The target is an outer membrane protein beta-barrel domain-containing protein from Bacteroidota.

Target sequence: MKKVIYTLILFAFLSLGNEALAQGYNTGIGLRAGSGNGLTVKHFISQKAALEGILYTRWRGLIVGGLYEVHNDIREVQGLQWFYGGGAHLGTWNANRGNTPWGEPNRSYTVFGLDAIIGLDYKFQDAPVNLSLDYKPAFNFSGYNGWWGDEVALSIRFTF

Starting minibinder: SMNAEAQRFRRRIIAQYRREFRRHLRRLRREGGDSRRENARRIIEFNEDFAVRFIEELKRLMRAMIRRLRRNLGNLENRIVIRIFQIILAALD

A model of the two together, with the target as the first chain:
Amino acid sequence: MKKVIYTLILFAFLSLGNEALAQGYNTGIGLRAGSGNGLTVKHFISQKAALEGILYTRWRGLIVGGLYEVHNDIREVQGLQWFYGGGAHLGTWNANRGNTPWGEPNRSYTVFGLDAIIGLDYKFQDAPVNLSLDYKPAFNFSGYNGWWGDEVALSIRFTF
Amino acid sequence: SMNAEAQRFRRRIIAQYRREFRRHLRRLRREGGDSRRENARRIIEFNEDFAVRFIEELKRLMRAMIRRLRRNLGNLENRIVIRIFQIILAALD
């Protein structure tokens, strides 16, 4: 388990050497905590556009998500941006372990859905650290038909 | 600056990975058989070994940055950044 996580962190760290420094960093790798807890990587592919990958646990299952985000400066505070975007997720829950309040007890689920996201993103000017706060509603279409309107999280990232 | 130091660390790790991976591929061609499964296993093992070393070096960099930040604890930003580094370090253990 730890070696897989370390390898994932390594590959996120080795992500392409894009020199577009949109907010003083190209890539941030870290932790995302809130409604679910896990790992986050954000990588800027242009001055305003970023890709974010998240791998998190919620309800004793595992969820992976990918997001395309557009960042906009908040001129009043250096290093602060707001962002919005969308993406998709895939989650899995085992009948023996899962605790899915939206589902049936003792039933396995594999859920596919789409996401919207909005948030704030702050890069510290004199340290390789990034913070973000996001609201990411999730809309499920396969495995479970419904939505999760309470997904809020805070992210901390080391930046490169 | 610490930002520049992080960027230099990234470039060094990328260069080191490229050198070691190329060496590993050359070794696989000399010593490996035709089994795709065995070659894949050896590549996975290389990446896991490299990743462990990478995490150890990242931890050392973060600890060195914490020591530097501790030189001025009157600065609120320094205290916040130290706490964030400590949280990330704990998660890497």

Every structure and binding effect described here, however plausible, is computed rather than measured.

The first mutant is Phe9→His + Ile55→Val. The binder's Phe9 rests on target Phe13, and its Ile55 on target Tyr6 and Ile9. The prediction is no change from the running best, so the starting design stays. His9 finds no stable partner and the shorter Val55 reaches only Tyr6, suggesting that the lost contacts contribute little.

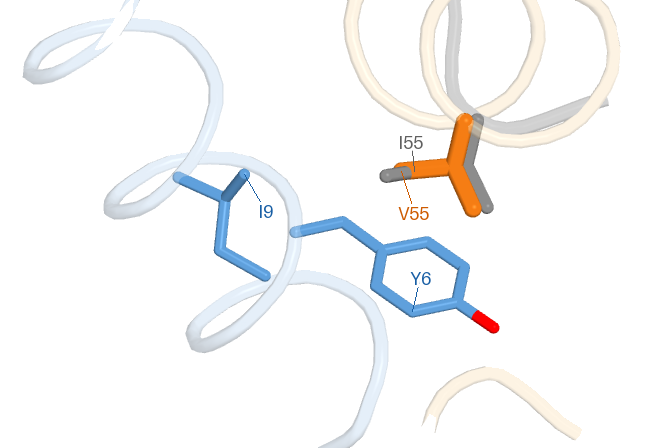
Ile55→Val beside Tyr6 and Ile9, with the old side chain gray, the new one orange and target residues blue. Here and below, any dashes link polar atoms that lie close in one sampled model; some don't hold up in repeat predictions, and the text doesn't count them.

Next comes Ala6→Ile + Glu48→Gln. Ala6, in the binder's first helix, touches target Pro128 and Phe158, while Glu48, in the second, lies against target Lys3. Engineered into the running best, the pair is predicted to tighten binding, and both are carried forward. Ile6 additionally reaches Phe13 and Phe160, and Gln48 keeps the Lys3 contact. Burying more hydrophobic surface may help, though neither mutation is tested alone.

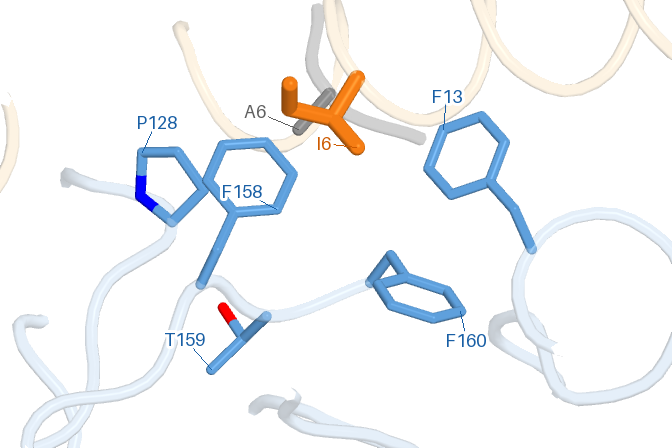
Ala6→Ile among target Phe13, Pro128, Phe158 and Phe160.

In Asn3→Val + Leu92→Phe, the original Asn3 hydrogen-bonds to target Lys123 and the Gln125 backbone, and Leu92 bonds through its own backbone to target Tyr6. Set against the running best, this mutant's predicted affinity comes out behind. Phe92 keeps its bond and leans on Tyr6, but Val3 only grazes the target's Asp126–Pro128 loop. Valine's side chain cannot hydrogen-bond, which may explain the loss.

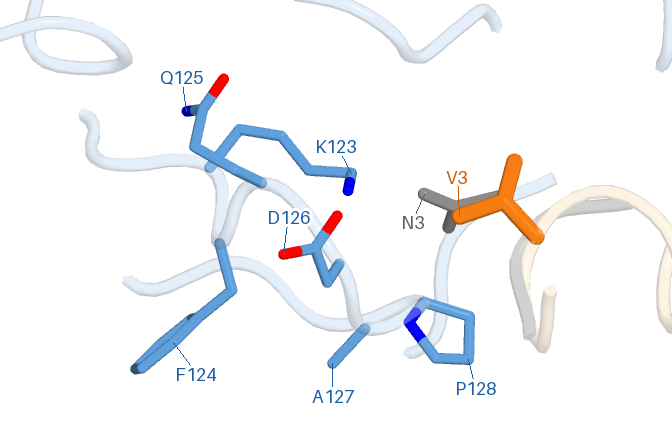
Asn3→Val beside target residues Lys123 to Pro128.

Arg10→Pro + Leu92→Trp replaces that leucine again, along with an arginine that hydrogen-bonds to the backbone of target Phe13 and Leu14. With both present, the binder's hold is expected to loosen greatly. No reliable bound arrangement emerges, so there are no new contacts to inspect. Proline cannot supply arginine's bonds and tends to disrupt helices, but the bulky tryptophan could also contribute.

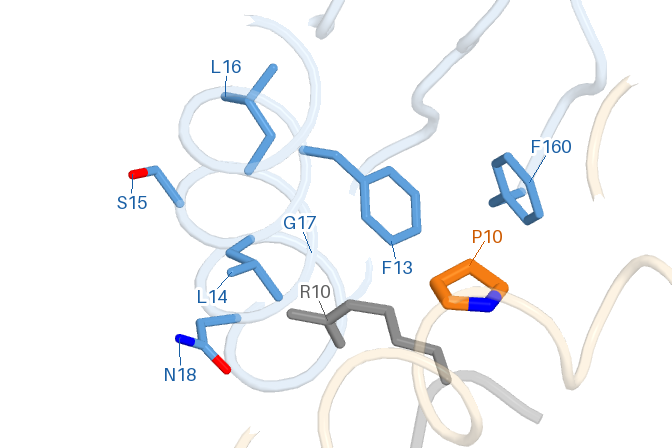
Arg10→Pro near target Phe13 to Asn18 and Phe160.

Ile6→Ala + Ile88→Met restores the original alanine and alters the third helix. Ile6 touches target Phe13, Pro128, Phe158 and Phe160, while Ile88 touches Phe158. The computed result is an improvement, and this becomes the running best, retaining Gln48. Ala6 gives up Phe13 and Phe160, but Met88 spans target Ile156, Arg157 and Phe158. Flexible methionine may fit this strand better than branched isoleucine, and the extra bulk at position 6 appears dispensable.

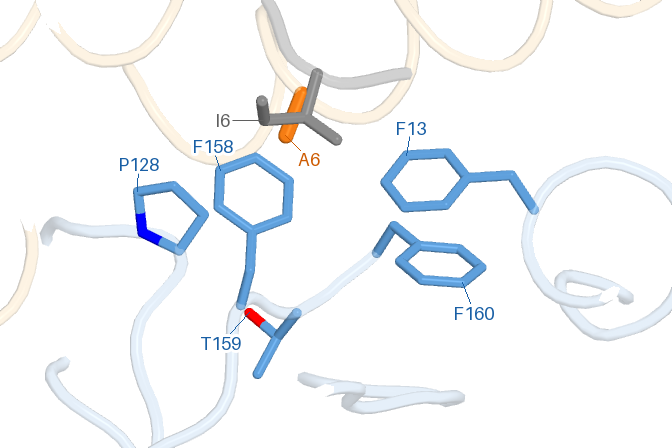
Ile6→Ala among target Phe13, Pro128, Phe158 and Phe160.

Asn3→Ile + Tyr17→Ile changes the asparagine bonded to target Lys123 and Gln125 and a tyrosine resting on target Leu14. Introduced into the running best, these mutations sharply weaken predicted binding. Ile17 still meets Leu14, and Ile3 lies along Asp126 to Pro128. However, position 3 loses its hydrogen bonds, and the binder's Arg10 loses its bonds to Phe13 and Leu14. Nonpolar contact seems a poor substitute for these anchors.

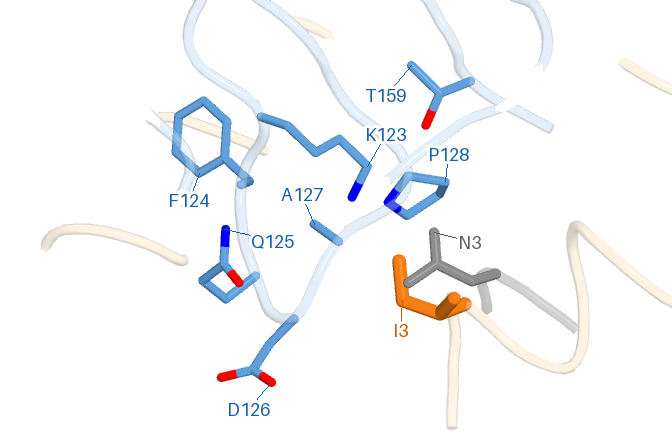
Asn3→Ile beside target Lys123 to Pro128 and Thr159.

Asn47→Val + Met62→Ile alters second-helix residues that touch target Phe11 and Phe158, respectively. The modelled affinity comes out about even, and the running best stands. Each replacement keeps the same aromatic partner, so these positions seem to tolerate branched hydrophobic side chains without profiting from them.

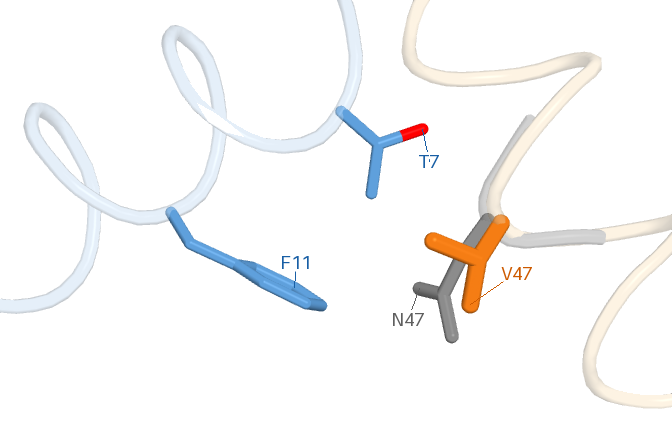
Asn47→Val near target Thr7 and Phe11.

In Tyr17→Phe + Phe85→Leu, the tyrosine starts against target Leu14 and the phenylalanine against target Pro128, Val129 and Phe158. Given both mutations, the binder's grip is predicted to hold steady, and neither is kept. Phe17 adds Leu10 and Phe11 on the target's helix, while the smaller Leu85 retains only Val129. A gain might be offsetting a loss, or both effects might be small.

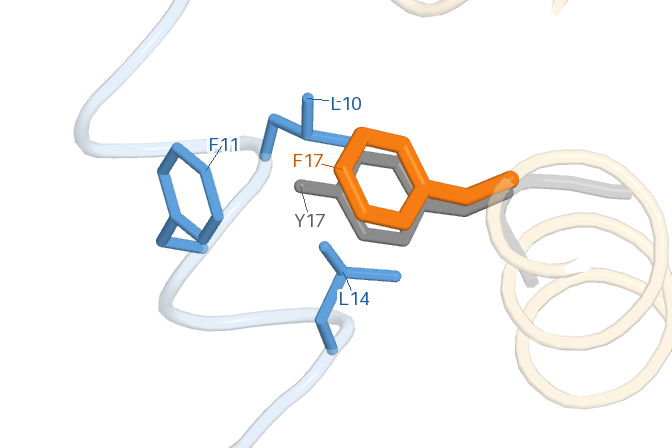
Tyr17→Phe beside target Leu10, Phe11 and Leu14.

Leu61→Val + Phe85→Leu repeats that phenylalanine replacement, now with a change to a leucine that just brushes target Phe158. The prediction again shows essentially no change from the running best. Val61 has no lasting target contact, and Leu85 again touches only Val129. Since Leu85 is tolerated without Phe17, an aromatic ring at position 85 looks optional.

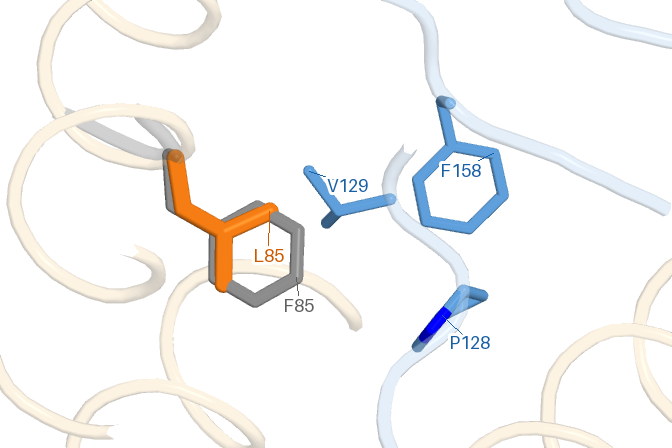
Phe85→Leu beside target Pro128, Val129 and Phe158.

Ala6→Leu + Leu92→Phe revisits the alanine against target Pro128 and Phe158 and the leucine whose backbone bonds to target Tyr6. Built into the running best, the pair loosens modelled binding. Leu6 trades Phe158 for Phe13, Phe92 adds contact with Tyr6, and the binder's Ile55 and Leu58 lose target Ile9 and Phe13, respectively. The larger side chains may displace the second helix. Phe92 has now appeared in two setbacks, though never alone.

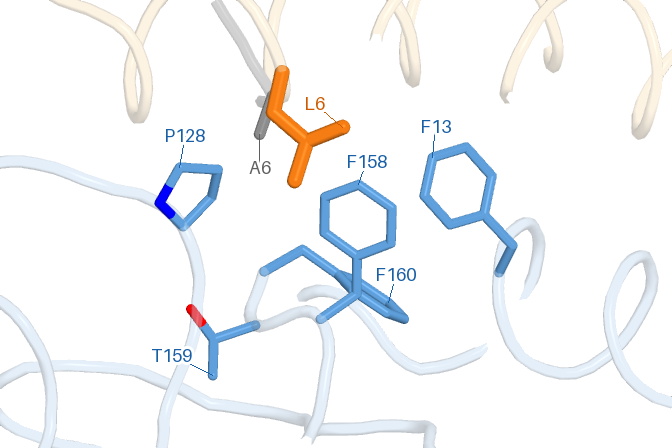
Ala6→Leu among target Phe13, Pro128, Phe158 and Phe160.

The next mutant is Arg10→Leu + Ile14→Trp. In the running best, Arg10 hydrogen-bonds to the backbone of target Phe13, Leu14 and Gly17 and also touches Phe160, while Ile14 sits against Leu14. Predicted affinity falls behind the running best. Leu10 keeps nonpolar contact with Phe13 and Phe160, and Trp14 bonds to the Leu14 backbone. This probably cannot replace arginine, whose positive tip suits the exposed carbonyls where the target's helix ends.

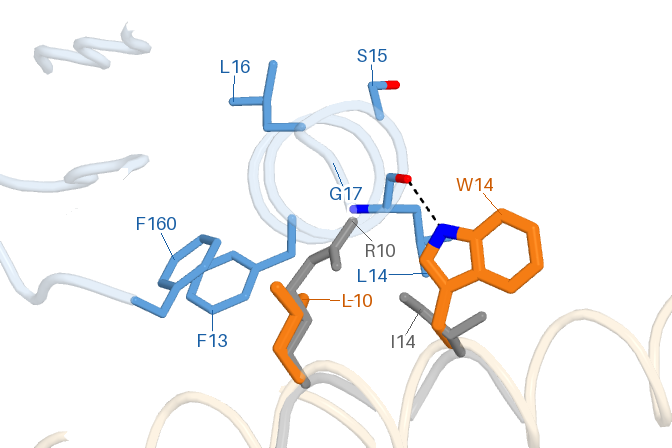
Arg10→Leu + Ile14→Trp near target Phe13 to Gly17 and Phe160.

Phe9→Arg + Phe85→Tyr replaces one ring lying on target Phe13 and another against target Pro128, Val129 and Phe158. With these in place, the binder's hold is expected to slacken greatly. Arg9 has no consistent partner, Tyr85 bonds to the Pro128 backbone, and the binder's Arg10 loses its bonds to Phe13 and Leu14. Earlier replacements at both positions were tolerated, so the trouble may be adding a charge or hydroxyl in hydrophobic surroundings.

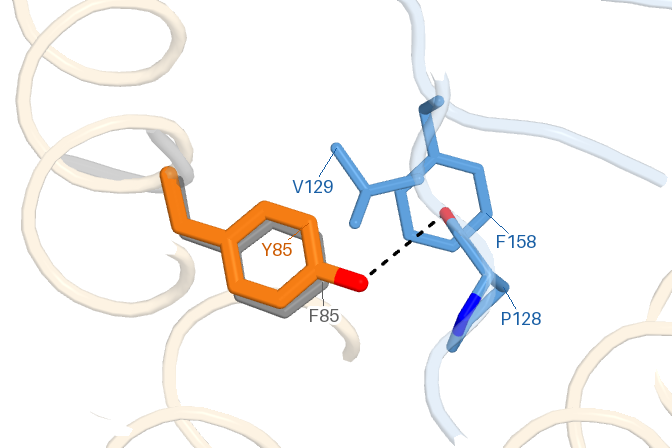
Phe85→Tyr beside target Pro128, Val129 and Phe158.

In Glu77→Arg + Asp93→Gln, the glutamate hydrogen-bonds to target Tyr122 and touches Phe124, and the terminal aspartate bonds through its backbone to target Lys2. The computed outcome is level with the running best, which stays. Arg77 exchanges the Tyr122 bond for a salt bridge with Asp126, perhaps an even trade. Gln93 preserves the backbone bond, which needs no particular side chain.

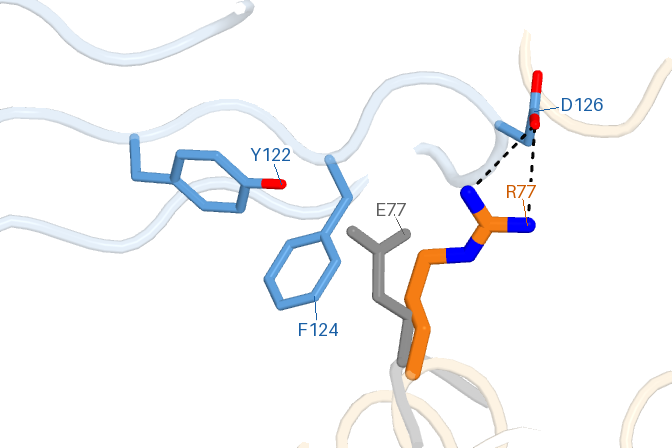
Glu77→Arg near target Tyr122, Phe124 and Asp126.

Asn3→His + Gln7→Met changes the asparagine bonded to target Lys123 and Gln125 and a glutamine touching target Phe160. Added to the running best, the pair is predicted to preserve binding, and is not adopted. Met7 stays on Phe160, while His3 hydrogen-bonds to target Thr159 and the backbones of Gly24 and Asp126. Unlike valine or isoleucine, histidine offers alternative side-chain hydrogen bonds, which may be why it is tolerated.

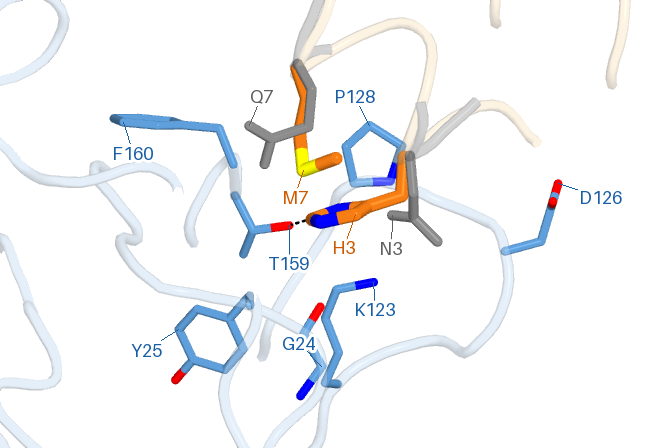
Asn3→His + Gln7→Met near target Gly24, Tyr25, Lys123, Asp126, Thr159 and Phe160.

Arg10→Glu + Ala91→Asp puts acids in place of the arginine bonded to the end of the target's helix and an alanine touching target Leu31. The predicted affinity comes out far behind the running best, and the binder docks differently. Glu10 now lies by target Tyr122 and Phe124 to Asp126, close to Asp126's like charge, and Asp91 meets target Val152. Glutamate cannot donate arginine's hydrogen bonds and aspartate suits a hydrophobic neighbour poorly, so either could undermine the original arrangement.

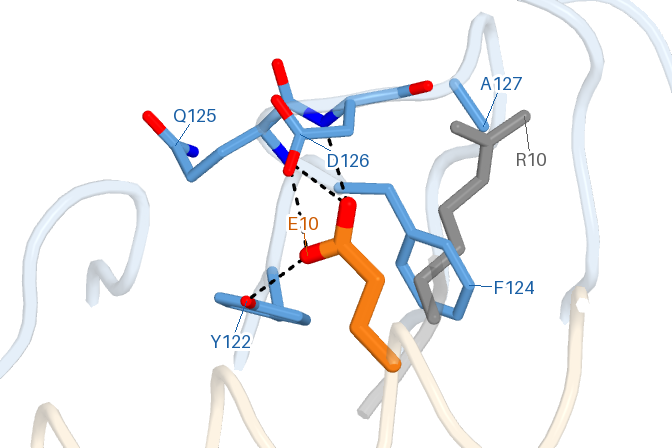
Arg10→Glu near target Tyr122 and Phe124 to Ala127, with the old binder laid onto the new pose.

The best design overall carries Glu48→Gln + Ile88→Met and is predicted to bind better than the start, with a confidently modelled interface. Met88's wider reach offers a plausible reason, whereas the contacts reveal no benefit from Gln48.

Final sequence: SMNAEAQRFRRRIIAQYRREFRRHLRRLRREGGDSRRENARRIIEFNQDFAVRFIEELKRLMRAMIRRLRRNLGNLENRIVIRIFQIMLAALD

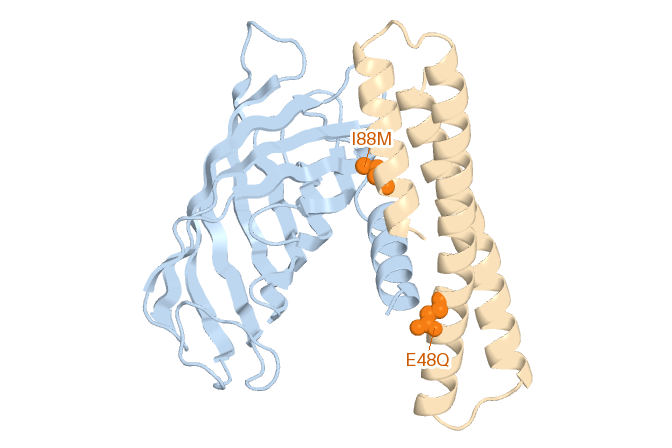
The final complex, with the target pale blue, the binder pale orange and side chains that differ from the start as orange spheres.

For this target, the predictions favor a broad hydrophobic face secured by polar anchors. Binder Phe50, Ala51, Phe54 and Ile55 cover the target's helix, while Ile80, Val81, Ile84, Phe85, Ile87 and Met88 cover the patch around target Phe124, Val129, Ile156 and Phe158. Most of these were never varied, so their role is inferred from contacts. The favored anchors are arginine at binder position 10, bonding to the backbone at the helix end, and a hydrogen-bonding residue such as asparagine or histidine at 3. Alanine suffices at 6, flexible methionine suits 88, and 47, 55, 62, 77 and 85 allow some latitude.

Because mutations came in pairs, the cautions are tentative. The predictions disfavor replacing Arg10, putting nonpolar residues at 3 or aromatic ones at 92, and bringing charges or hydroxyls into hydrophobic contacts at 9, 85 and 91. Added contacts seem to offer little when they cost the anchoring hydrogen bonds.